# Design review of a minibinder against the molybdopterin synthase catalytic subunit

The binder covered a patch of tyrosine, methionine, proline and tryptophan side chains, rimmed by glutamates and arginines, on the molybdopterin synthase catalytic subunit of Candidatus Methylacidithermus pantelleriae. Every structure and binding effect described here was predicted by computation, not measured.

Target sequence: MGRILTQRDGPMEISVRLTSHPLESWELSFPLDGSSGVVLVFYGVVRREEQNHWIEALHYEAYETMAKEELFRICQELGKRYPCQRVEVVHRVGKVPVGEASLGIRVFARHRSEALGLLTELVDRLKERVPIWKAPCTINNS

Starting binder, 92 residues: NEEEKIEGFKEELEEELEELEEELDEEQKKLFRFLKKIVLKVLKQKHPTLEDMKDGVYAELYAQYLENNFNEEERKIVVKVMRVVYEAALKQ

Modelled complex:
Amino acid sequence: MGRILTQRDGPMEISVRLTSHPLESWELSFPLDGSSGVVLVFYGVVRREEQNHWIEALHYEAYETMAKEELFRICQELGKRYPCQRVEVVHRVGKVPVGEASLGIRVFARHRSEALGLLTELVDRLKERVPIWKAPCTINNS
Amino acid sequence: NEEEKIEGFKEELEEELEELEEELDEEQKKLFRFLKKIVLKVLKQKHPTLEDMKDGVYAELYAQYLENNFNEEERKIVVKVMRVVYEAALKQ
């Protein structure tokens, strides 16, 4: 019993995490109760090119308490407009090599319109309001 | 050394804060100037390392964020100031 379900299924379920570990692949482990018609998975992946320069990695720094609280608040606000069933957000901190995901978002919903709407706005608001910063770095240079 | 990093940080931060201010409209500038005063006050305190100084600035900005009932636009300004602090420290 690691998850707190305060009570019945009211508003959208929200899970927010920051981790220093590589993101796990979200496999076909969709909701088993048959209530979801859509599952969206979004990964923000570190690209080789940053502002016309080739990089090896990005280093992500977060003010973690505020970052987690802002992410949760954003999800709550969006859940009021987009009646999705569940959203999971995981952002990586520390060194993330090119080709690896730094951000993962999974959305469960009955229909695609609310899932796509929530995902689009969530990514935008995350960039505007969440204190997670990035800078190029090297893989083996500390 | 650490003292040189701290002085470089202060110089860079003041420059970047001025650049940020020029991007803001008049309503945003009022909040920004309040936050800038808080940042400068933290910079005048003693800090053993640049990291401690940076953390102190973050903690005080977050305290203001929690104490004030900022609207969404105001919360964005707080985060922009925090980003400037991050970028200034990164350059050291």
């Amino acid at each position: 019993m690691g998850r707190i379900l305060t009570q019945r299924d009211g508003p959208m379920e929200i899970s927010v995490r920051l981790t220093s570990h590589p993101l796990e692949s979200w496999e076909l482990s969709f909701p088993l109760d048959g209530s979801s018609g859509v599952v969206l998975v979004f990964y923000g992946v570190v690209r080789r090119e940053e502002q016309n320069h080739w990089i090896e990695a990005l280093h992500y720094e977060a003010y973690e308490t505020m970052a987690k609280e802002e992410l949760f608040r954003i999800c709550q606000e969006l859940g009021k407009r987009y009646p999705c069933q569940r959203v999971e957000v995981v952002h990586r901190v520390g060194k993330v090599p090119v080709g690896e995901a730094s951000l993962g978002i999974r959305v469960f919903a009955r229909h695609r319109s609310e899932a796509l709407g929530l995902l689009t706005e969530l990514v935008d608001r995350l960039k505007e309001r969440v204190p997670i910063w990035k800078a190029p770095c090297t893989i083996n240079n500390s | 050394n650490e003292e040189e990093k701290i002085e470089g940080f202060k110089e860079e931060l003041e420059e970047e804060l001025e650049e940020l201010e020029e991007e803001l409209d008049e309503e945003q500038k009022k909040l920004f100037r309040f936050l800038k005063k808080i940042v400068l006050k933290v910079l005048k305190q003693k800090h053993p390392t640049l990291e401690d100084m940076k953390d102190g600035v973050y903690a005080e900005l977050y305290a203001q964020y929690l104490e004030n009932n900022f609207n969404e636009e105001e919360r964005k300004i707080v985060v922009k100031v925090m980003r400037v602090v991050y970028e200034a420290a990164l350059k050291q």

The binder's third helix lay against target Tyr63 and Met66, while its fourth ran from target Arg129 across Trp133. Each round made replacements in the binder, starting from the current lead, the best design up to that point.

Round 1. Lysine went in place of Arg83, which lay against target Trp133, and isoleucine in place of Leu90, which met target Ala135. The replacements were predicted to enhance affinity, and both were carried forward. Lys83 stayed on Trp133, while Ile90 only grazed Ala135. The contacts did not explain the gain.

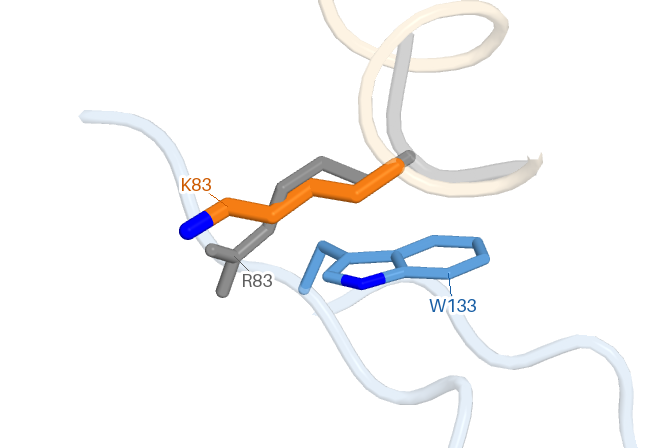
Lysine (orange) in place of Arg83 (gray), beside target Trp133 (blue). Only one of the repeated predictions is pictured each time, with dashes for its possible hydrogen bonds; the text goes by what most predictions agree on, which may be fewer bonds.

Round 2. Glutamine went in place of Met82, which touched target Met66 and Trp133, and histidine in place of Tyr86, which touched target Glu61 and Trp133. Predicted affinity fell far below that of the current lead. No reliable bound arrangement emerged, perhaps because more polar side chains suited the hydrophobic patch poorly.

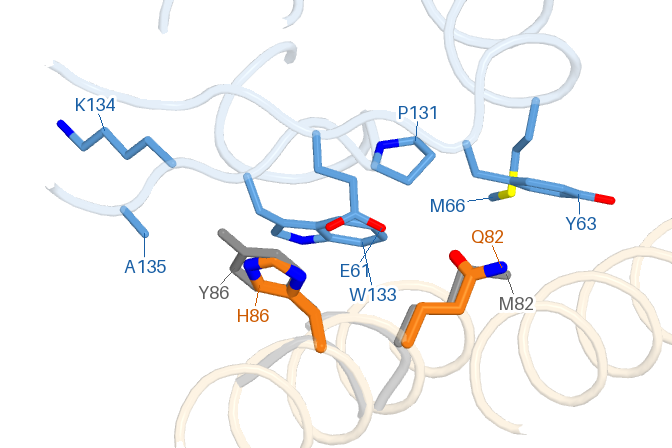
Glutamine in place of Met82 and histidine in place of Tyr86, near target Glu61, Met66 and Trp133.

Round 3. This round put tryptophan in place of Glu72, glutamine in place of Lys76 and threonine in place of Tyr86. Glu72 and Lys76 had formed salt bridges with target Arg129 and Glu128 respectively, and Tyr86 had met target Glu61 and Trp133. The combination greatly weakened computed affinity. The binder could not be placed with confidence, and losing either the ion pairs or the ring may have been responsible.

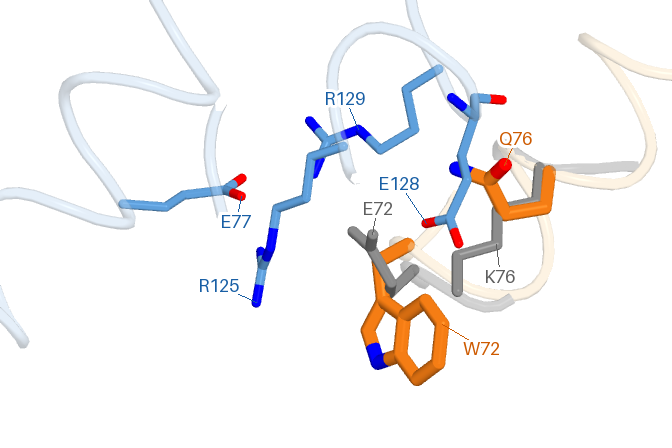
Tryptophan in place of Glu72 and glutamine in place of Lys76, overlaid on the earlier pose near target Glu128 and Arg129.

Round 4. Isoleucine went in place of Lys76, the partner of target Glu128, and valine in place of Lys83, which rested on target Trp133. These replacements were predicted to reduce affinity sharply. The binding position became uncertain. Both new residues are beta-branched, and may have cost helix stability as well as reach.

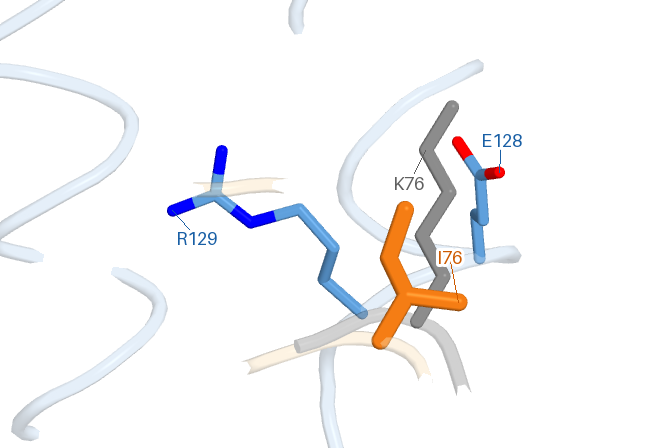
Isoleucine in place of Lys76, near target Glu128 and Arg129.

Round 5. Lysine went in place of Glu51, valine in place of Tyr65 and phenylalanine in place of Tyr86. Glu51 had sat near the like-charged target Glu61, Tyr65 had touched target Met66 and hydrogen-bonded to Glu70, and Tyr86 had met target Glu61 and Trp133. Predicted affinity improved over the current lead, and all three were carried forward. Lys51 and Val65 made no lasting contact, while Phe86 added target Lys134. Binder Val79 reached target Pro131, and binder Arg75 switched its salt bridge from target Glu77 to Glu70. Less repulsion and a more hydrophobic ring could each have helped.

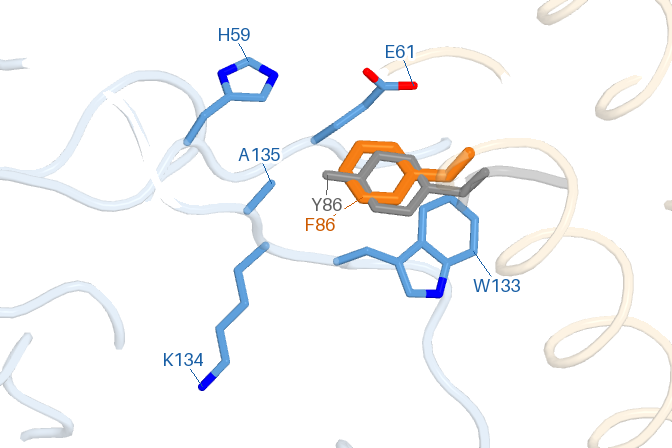
Phenylalanine in place of Tyr86, near target Glu61, Trp133 and Lys134.

Round 6. Tryptophan went in place of Tyr62, which lay on target Tyr63 and Met66, and phenylalanine in place of Val79, which met target Arg129 and Pro131. The pair greatly weakened modelled affinity. Trp62 added target Glu69 and Phe79 spread over target Lys127 through Pro131 and Trp133, but binder Glu72 lost its salt bridge to Arg129. The extra bulk probably disturbed the fit.

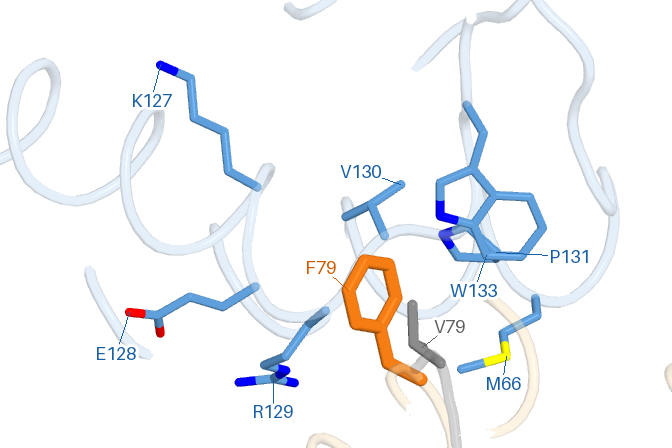
Phenylalanine in place of Val79, near target Arg129, Pro131 and Trp133.

Round 7. This round put methionine in place of Tyr62, threonine in place of Val79 and glutamate in place of Phe86. The old residues had together covered target Tyr63, Met66, Pro131 and Trp133. The replacements were predicted to reduce affinity severely. No dependable complex formed. A carboxylate beside target Glu61 was a plausible cause, though it was not isolated.

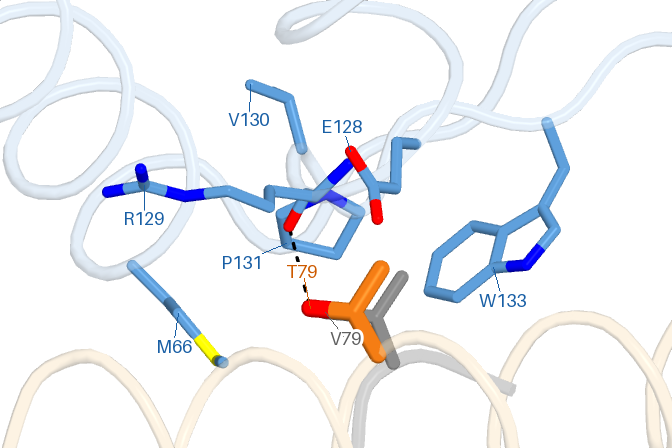
Threonine in place of Val79, near target Arg129 and Pro131.

Round 8. Proline went in place of Lys83 and tyrosine in place of Phe86, both of which had touched target Trp133. Computed affinity dropped far below the current lead's. Both still met Trp133, and Tyr86 hydrogen-bonded to target His59, but binder Lys54 lost its salt bridge to target Glu61. Since earlier leads had carried Tyr86, helix distortion by proline seemed the likelier cause.

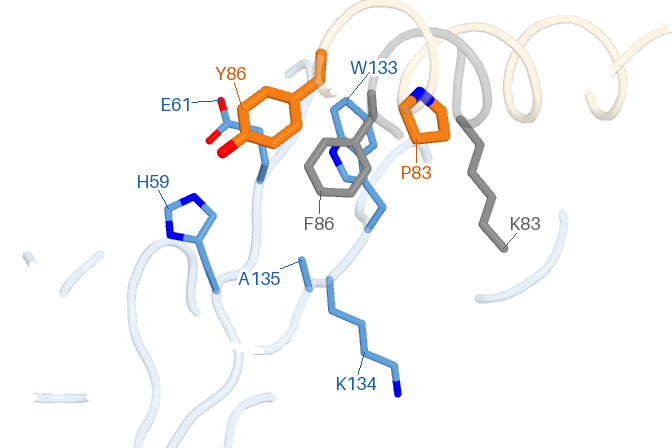
Tyrosine in place of Phe86 and proline in place of Lys83, near target His59, Glu61 and Trp133.

Round 9. Phenylalanine went in place of Tyr58, glycine in place of Ala59 and arginine in place of Glu72. Tyr58 had rested on target Tyr63 and Trp133, Ala59 had brushed Tyr63, and Glu72 had paired with target Arg125 and Arg129. The set left predicted affinity about as it was and was not kept. Phe58 and Gly59 preserved the old contacts, suggesting that the hydroxyl was dispensable. Arg72 paired with target Glu77, possibly offsetting repulsion from the arginines.

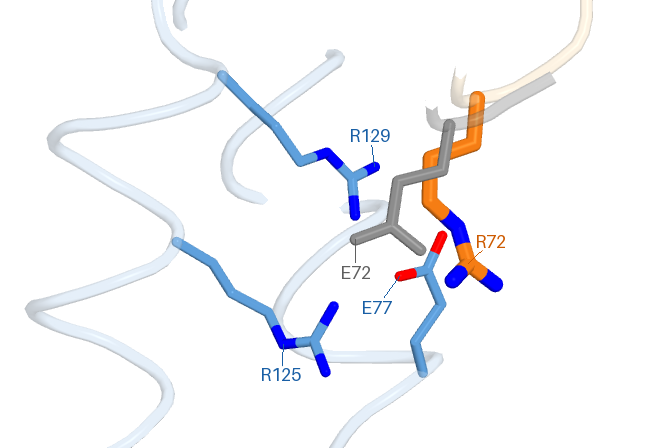
Arginine in place of Glu72, near target Glu77, Arg125 and Arg129.

Round 10. Aspartate went in place of Glu72, the partner of target Arg125 and Arg129, and glutamate in place of Lys83, on target Trp133. The replacements were roughly neutral for predicted affinity, and the current lead stood. Asp72 bridged to target Arg73 and Arg129. Glu83 still lay on Trp133, so that contact apparently depended little on charge.

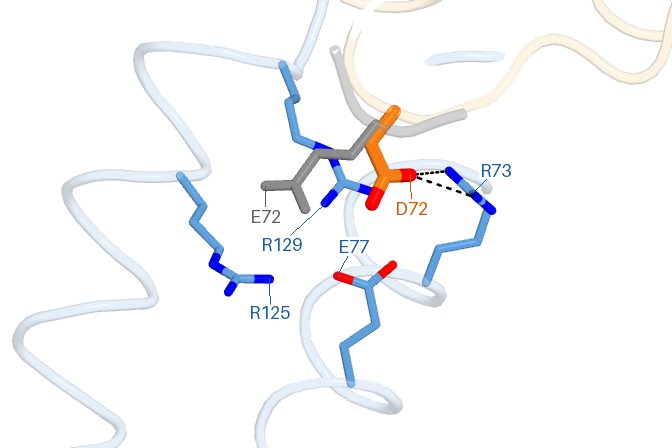
Aspartate in place of Glu72, near target Arg73, Arg125 and Arg129.

Round 11. Asparagine went in place of Tyr62, which covered target Tyr63 and Met66, and glutamate in place of Lys83, on target Trp133. Expected affinity diminished relative to the current lead. Both positions kept their partners. As Glu83 had been tolerated in round 10, the small, polar Asn62 probably covered the patch less well than a ring.

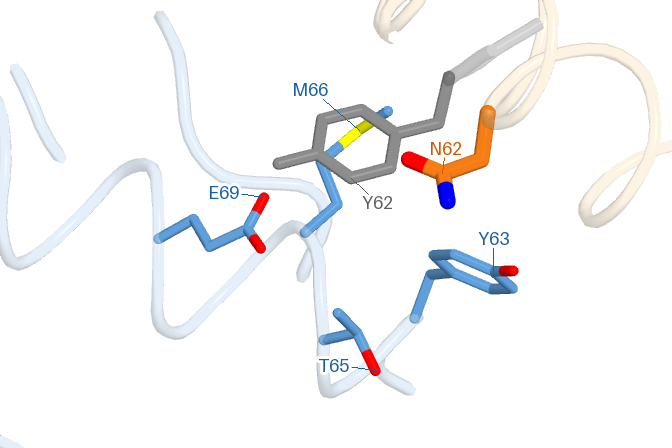
Asparagine in place of Tyr62, near target Tyr63 and Met66.

Round 12. Aspartate went in place of Met82, which sat among target Tyr63, Met66 and Trp133, and leucine in place of Ile90, which grazed target Ala135. The pair weakened predicted affinity drastically. The binder found no well-defined position. Leu90 had been present at the start, so a charge within the hydrophobic patch was the likely cause.

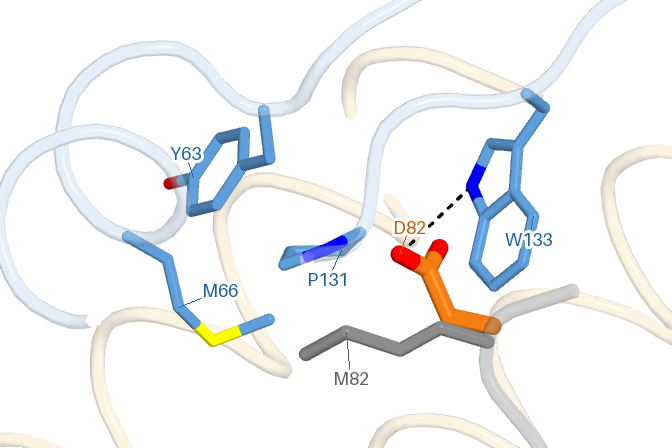
Aspartate in place of Met82, near target Tyr63, Met66 and Trp133.

Round 13. Tryptophan went in place of Tyr62, on target Tyr63 and Met66, and phenylalanine in place of Lys83, on target Trp133. The replacements were predicted to reduce affinity greatly. Those contacts survived and Trp62 added target Glu69, which left the loss unexplained. Trp62 was shared with round 6, hinting that it was too large.

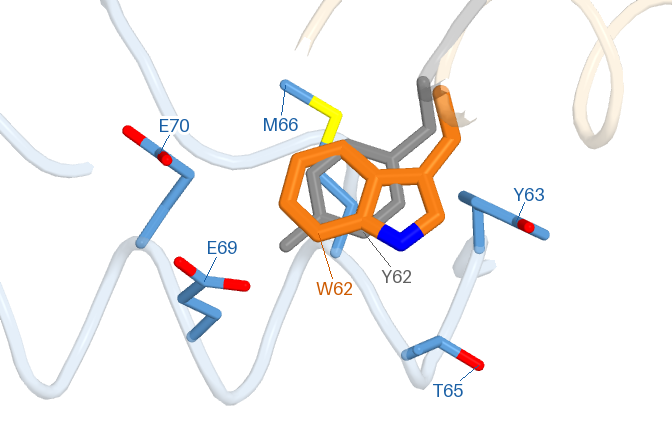
Tryptophan in place of Tyr62, near target Tyr63, Met66 and Glu69.

Round 14. Methionine went in place of Tyr58, which met target Tyr63 and Trp133, and valine in place of Phe86, which met target Glu61, Trp133 and Lys134. Modelled affinity fell far short of the current lead's. Met58 kept both partners, whereas Val86 reached only Trp133. Losing either ring may have loosened the packing around that tryptophan.

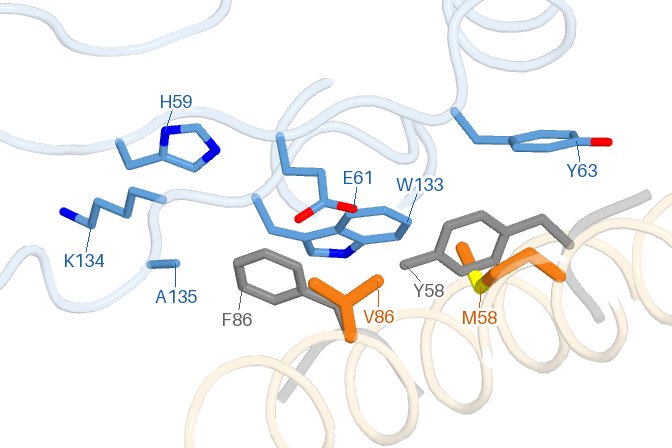
Valine in place of Phe86 and methionine in place of Tyr58, near target Glu61, Tyr63 and Trp133.

Round 15. Leucine went in place of Met82, which touched target Tyr63, Met66 and Trp133, and glutamate in place of Lys83, also on Trp133. The pair greatly weakened computed affinity. Leu82 lost Tyr63, and binder Phe86 lost target Lys134. Given the earlier tolerance of Glu83, branched leucine probably could not reproduce the fit of flexible methionine.

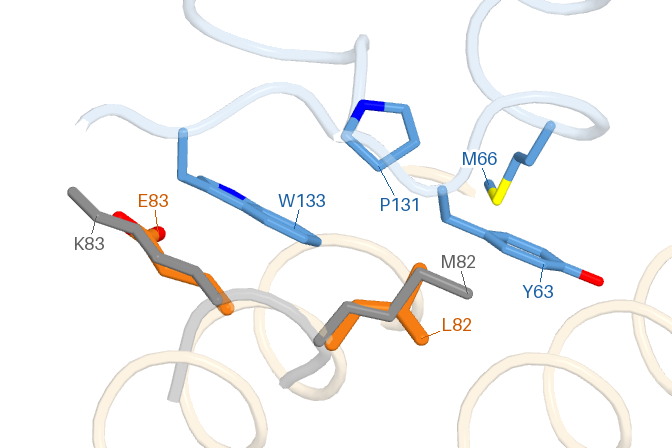
Leucine in place of Met82 and glutamate in place of Lys83, near target Tyr63, Met66 and Trp133.

Round 16. Proline went in place of Ala59, lysine in place of Glu72 and glutamine in place of Arg75. Ala59 had brushed target Tyr63, Glu72 had paired with target Arg125 and Arg129, and Arg75 with target Glu70. The replacements were predicted to reduce affinity steeply. No trustworthy pose resulted. Proline may have disrupted the third helix, and altered charges may have added to the cost.

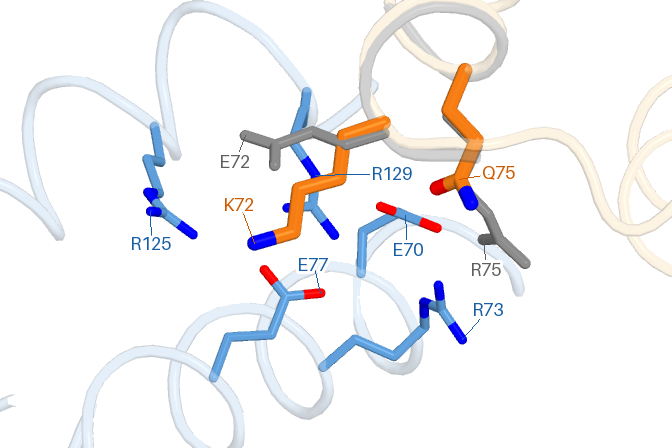
Lysine in place of Glu72 and glutamine in place of Arg75, overlaid on the earlier pose near target Glu70, Arg125 and Arg129.

Round 17. Arginine went in place of Ala59, alanine in place of Lys76 and glutamine in place of Phe86. The old residues had respectively skimmed target Tyr63, paired with target Glu128, and met target Glu61, Trp133 and Lys134. Predicted affinity was much diminished against the current lead. Arg59 hardly reached Tyr63, Ala76 gave up the salt bridge, and Gln86 stayed on Trp133 and hydrogen-bonded to Glu61. That bond apparently could not make up for the lost ring and ion pair.

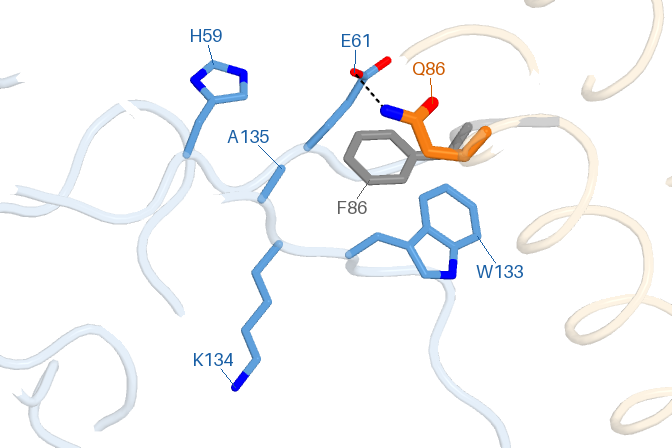
Glutamine in place of Phe86, near target Glu61, Trp133 and Lys134.

Round 18. Serine went in place of Tyr62, histidine in place of Lys76 and leucine in place of Met82. Tyr62 and Met82 had shared target Tyr63 and Met66, and Lys76 had paired with target Glu128. The set severely weakened expected affinity. Ser62 made no stable contact, His76 lost the salt bridge, and Leu82 lost Met66. Poorer coverage of the patch probably contributed, although binder Val78 now reached Met66.

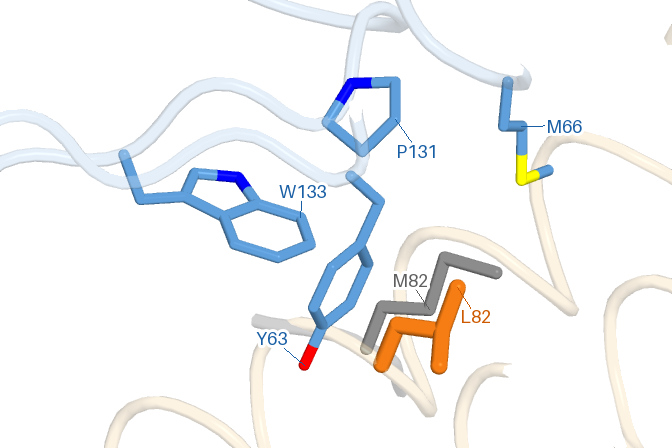
Leucine in place of Met82, near target Tyr63, Met66 and Trp133.

The best design overall came from round 5 and carried Lys51, Val65, Lys83, Phe86 and Ile90. It was predicted to bind far better than the start, through a confidently modelled interface.

Final binder: NEEEKIEGFKEELEEELEELEEELDEEQKKLFRFLKKIVLKVLKQKHPTLKDMKDGVYAELYAQVLENNFNEEERKIVVKVMKVVFEAAIKQ

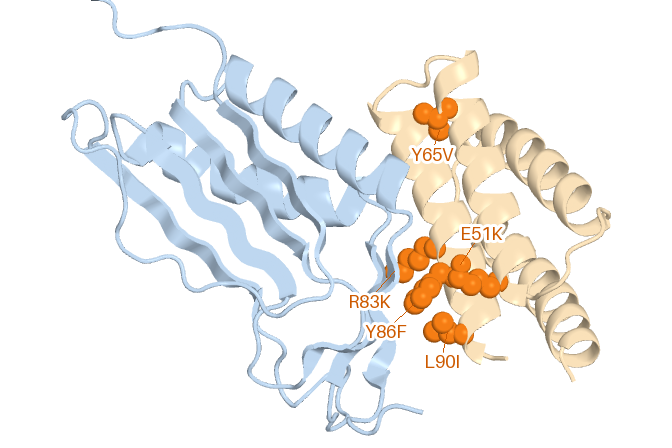
The final complex, with the target pale blue, the binder pale orange and side chains that differ from the start as orange spheres.

The predictions favored a binder that covered target Tyr63, Met66, Pro131 and Trp133 with closely fitted side chains: an aromatic ring at 58, tyrosine at 62, a compact valine at 79, methionine at 82 and phenylalanine at 86. At the rim, the favored design paired binder Lys54, Arg75 and Lys76 with target Glu61, Glu70 and Glu128 respectively, and had no acid at 51. Binder positions 72 and 83 accepted either charge. Because replacements always came in groups, these preferences remained inferences. The predictions went against small or polar residues at 62, 82 and 86, leucine at 82, larger rings at 62 or 79, and proline within either contact helix.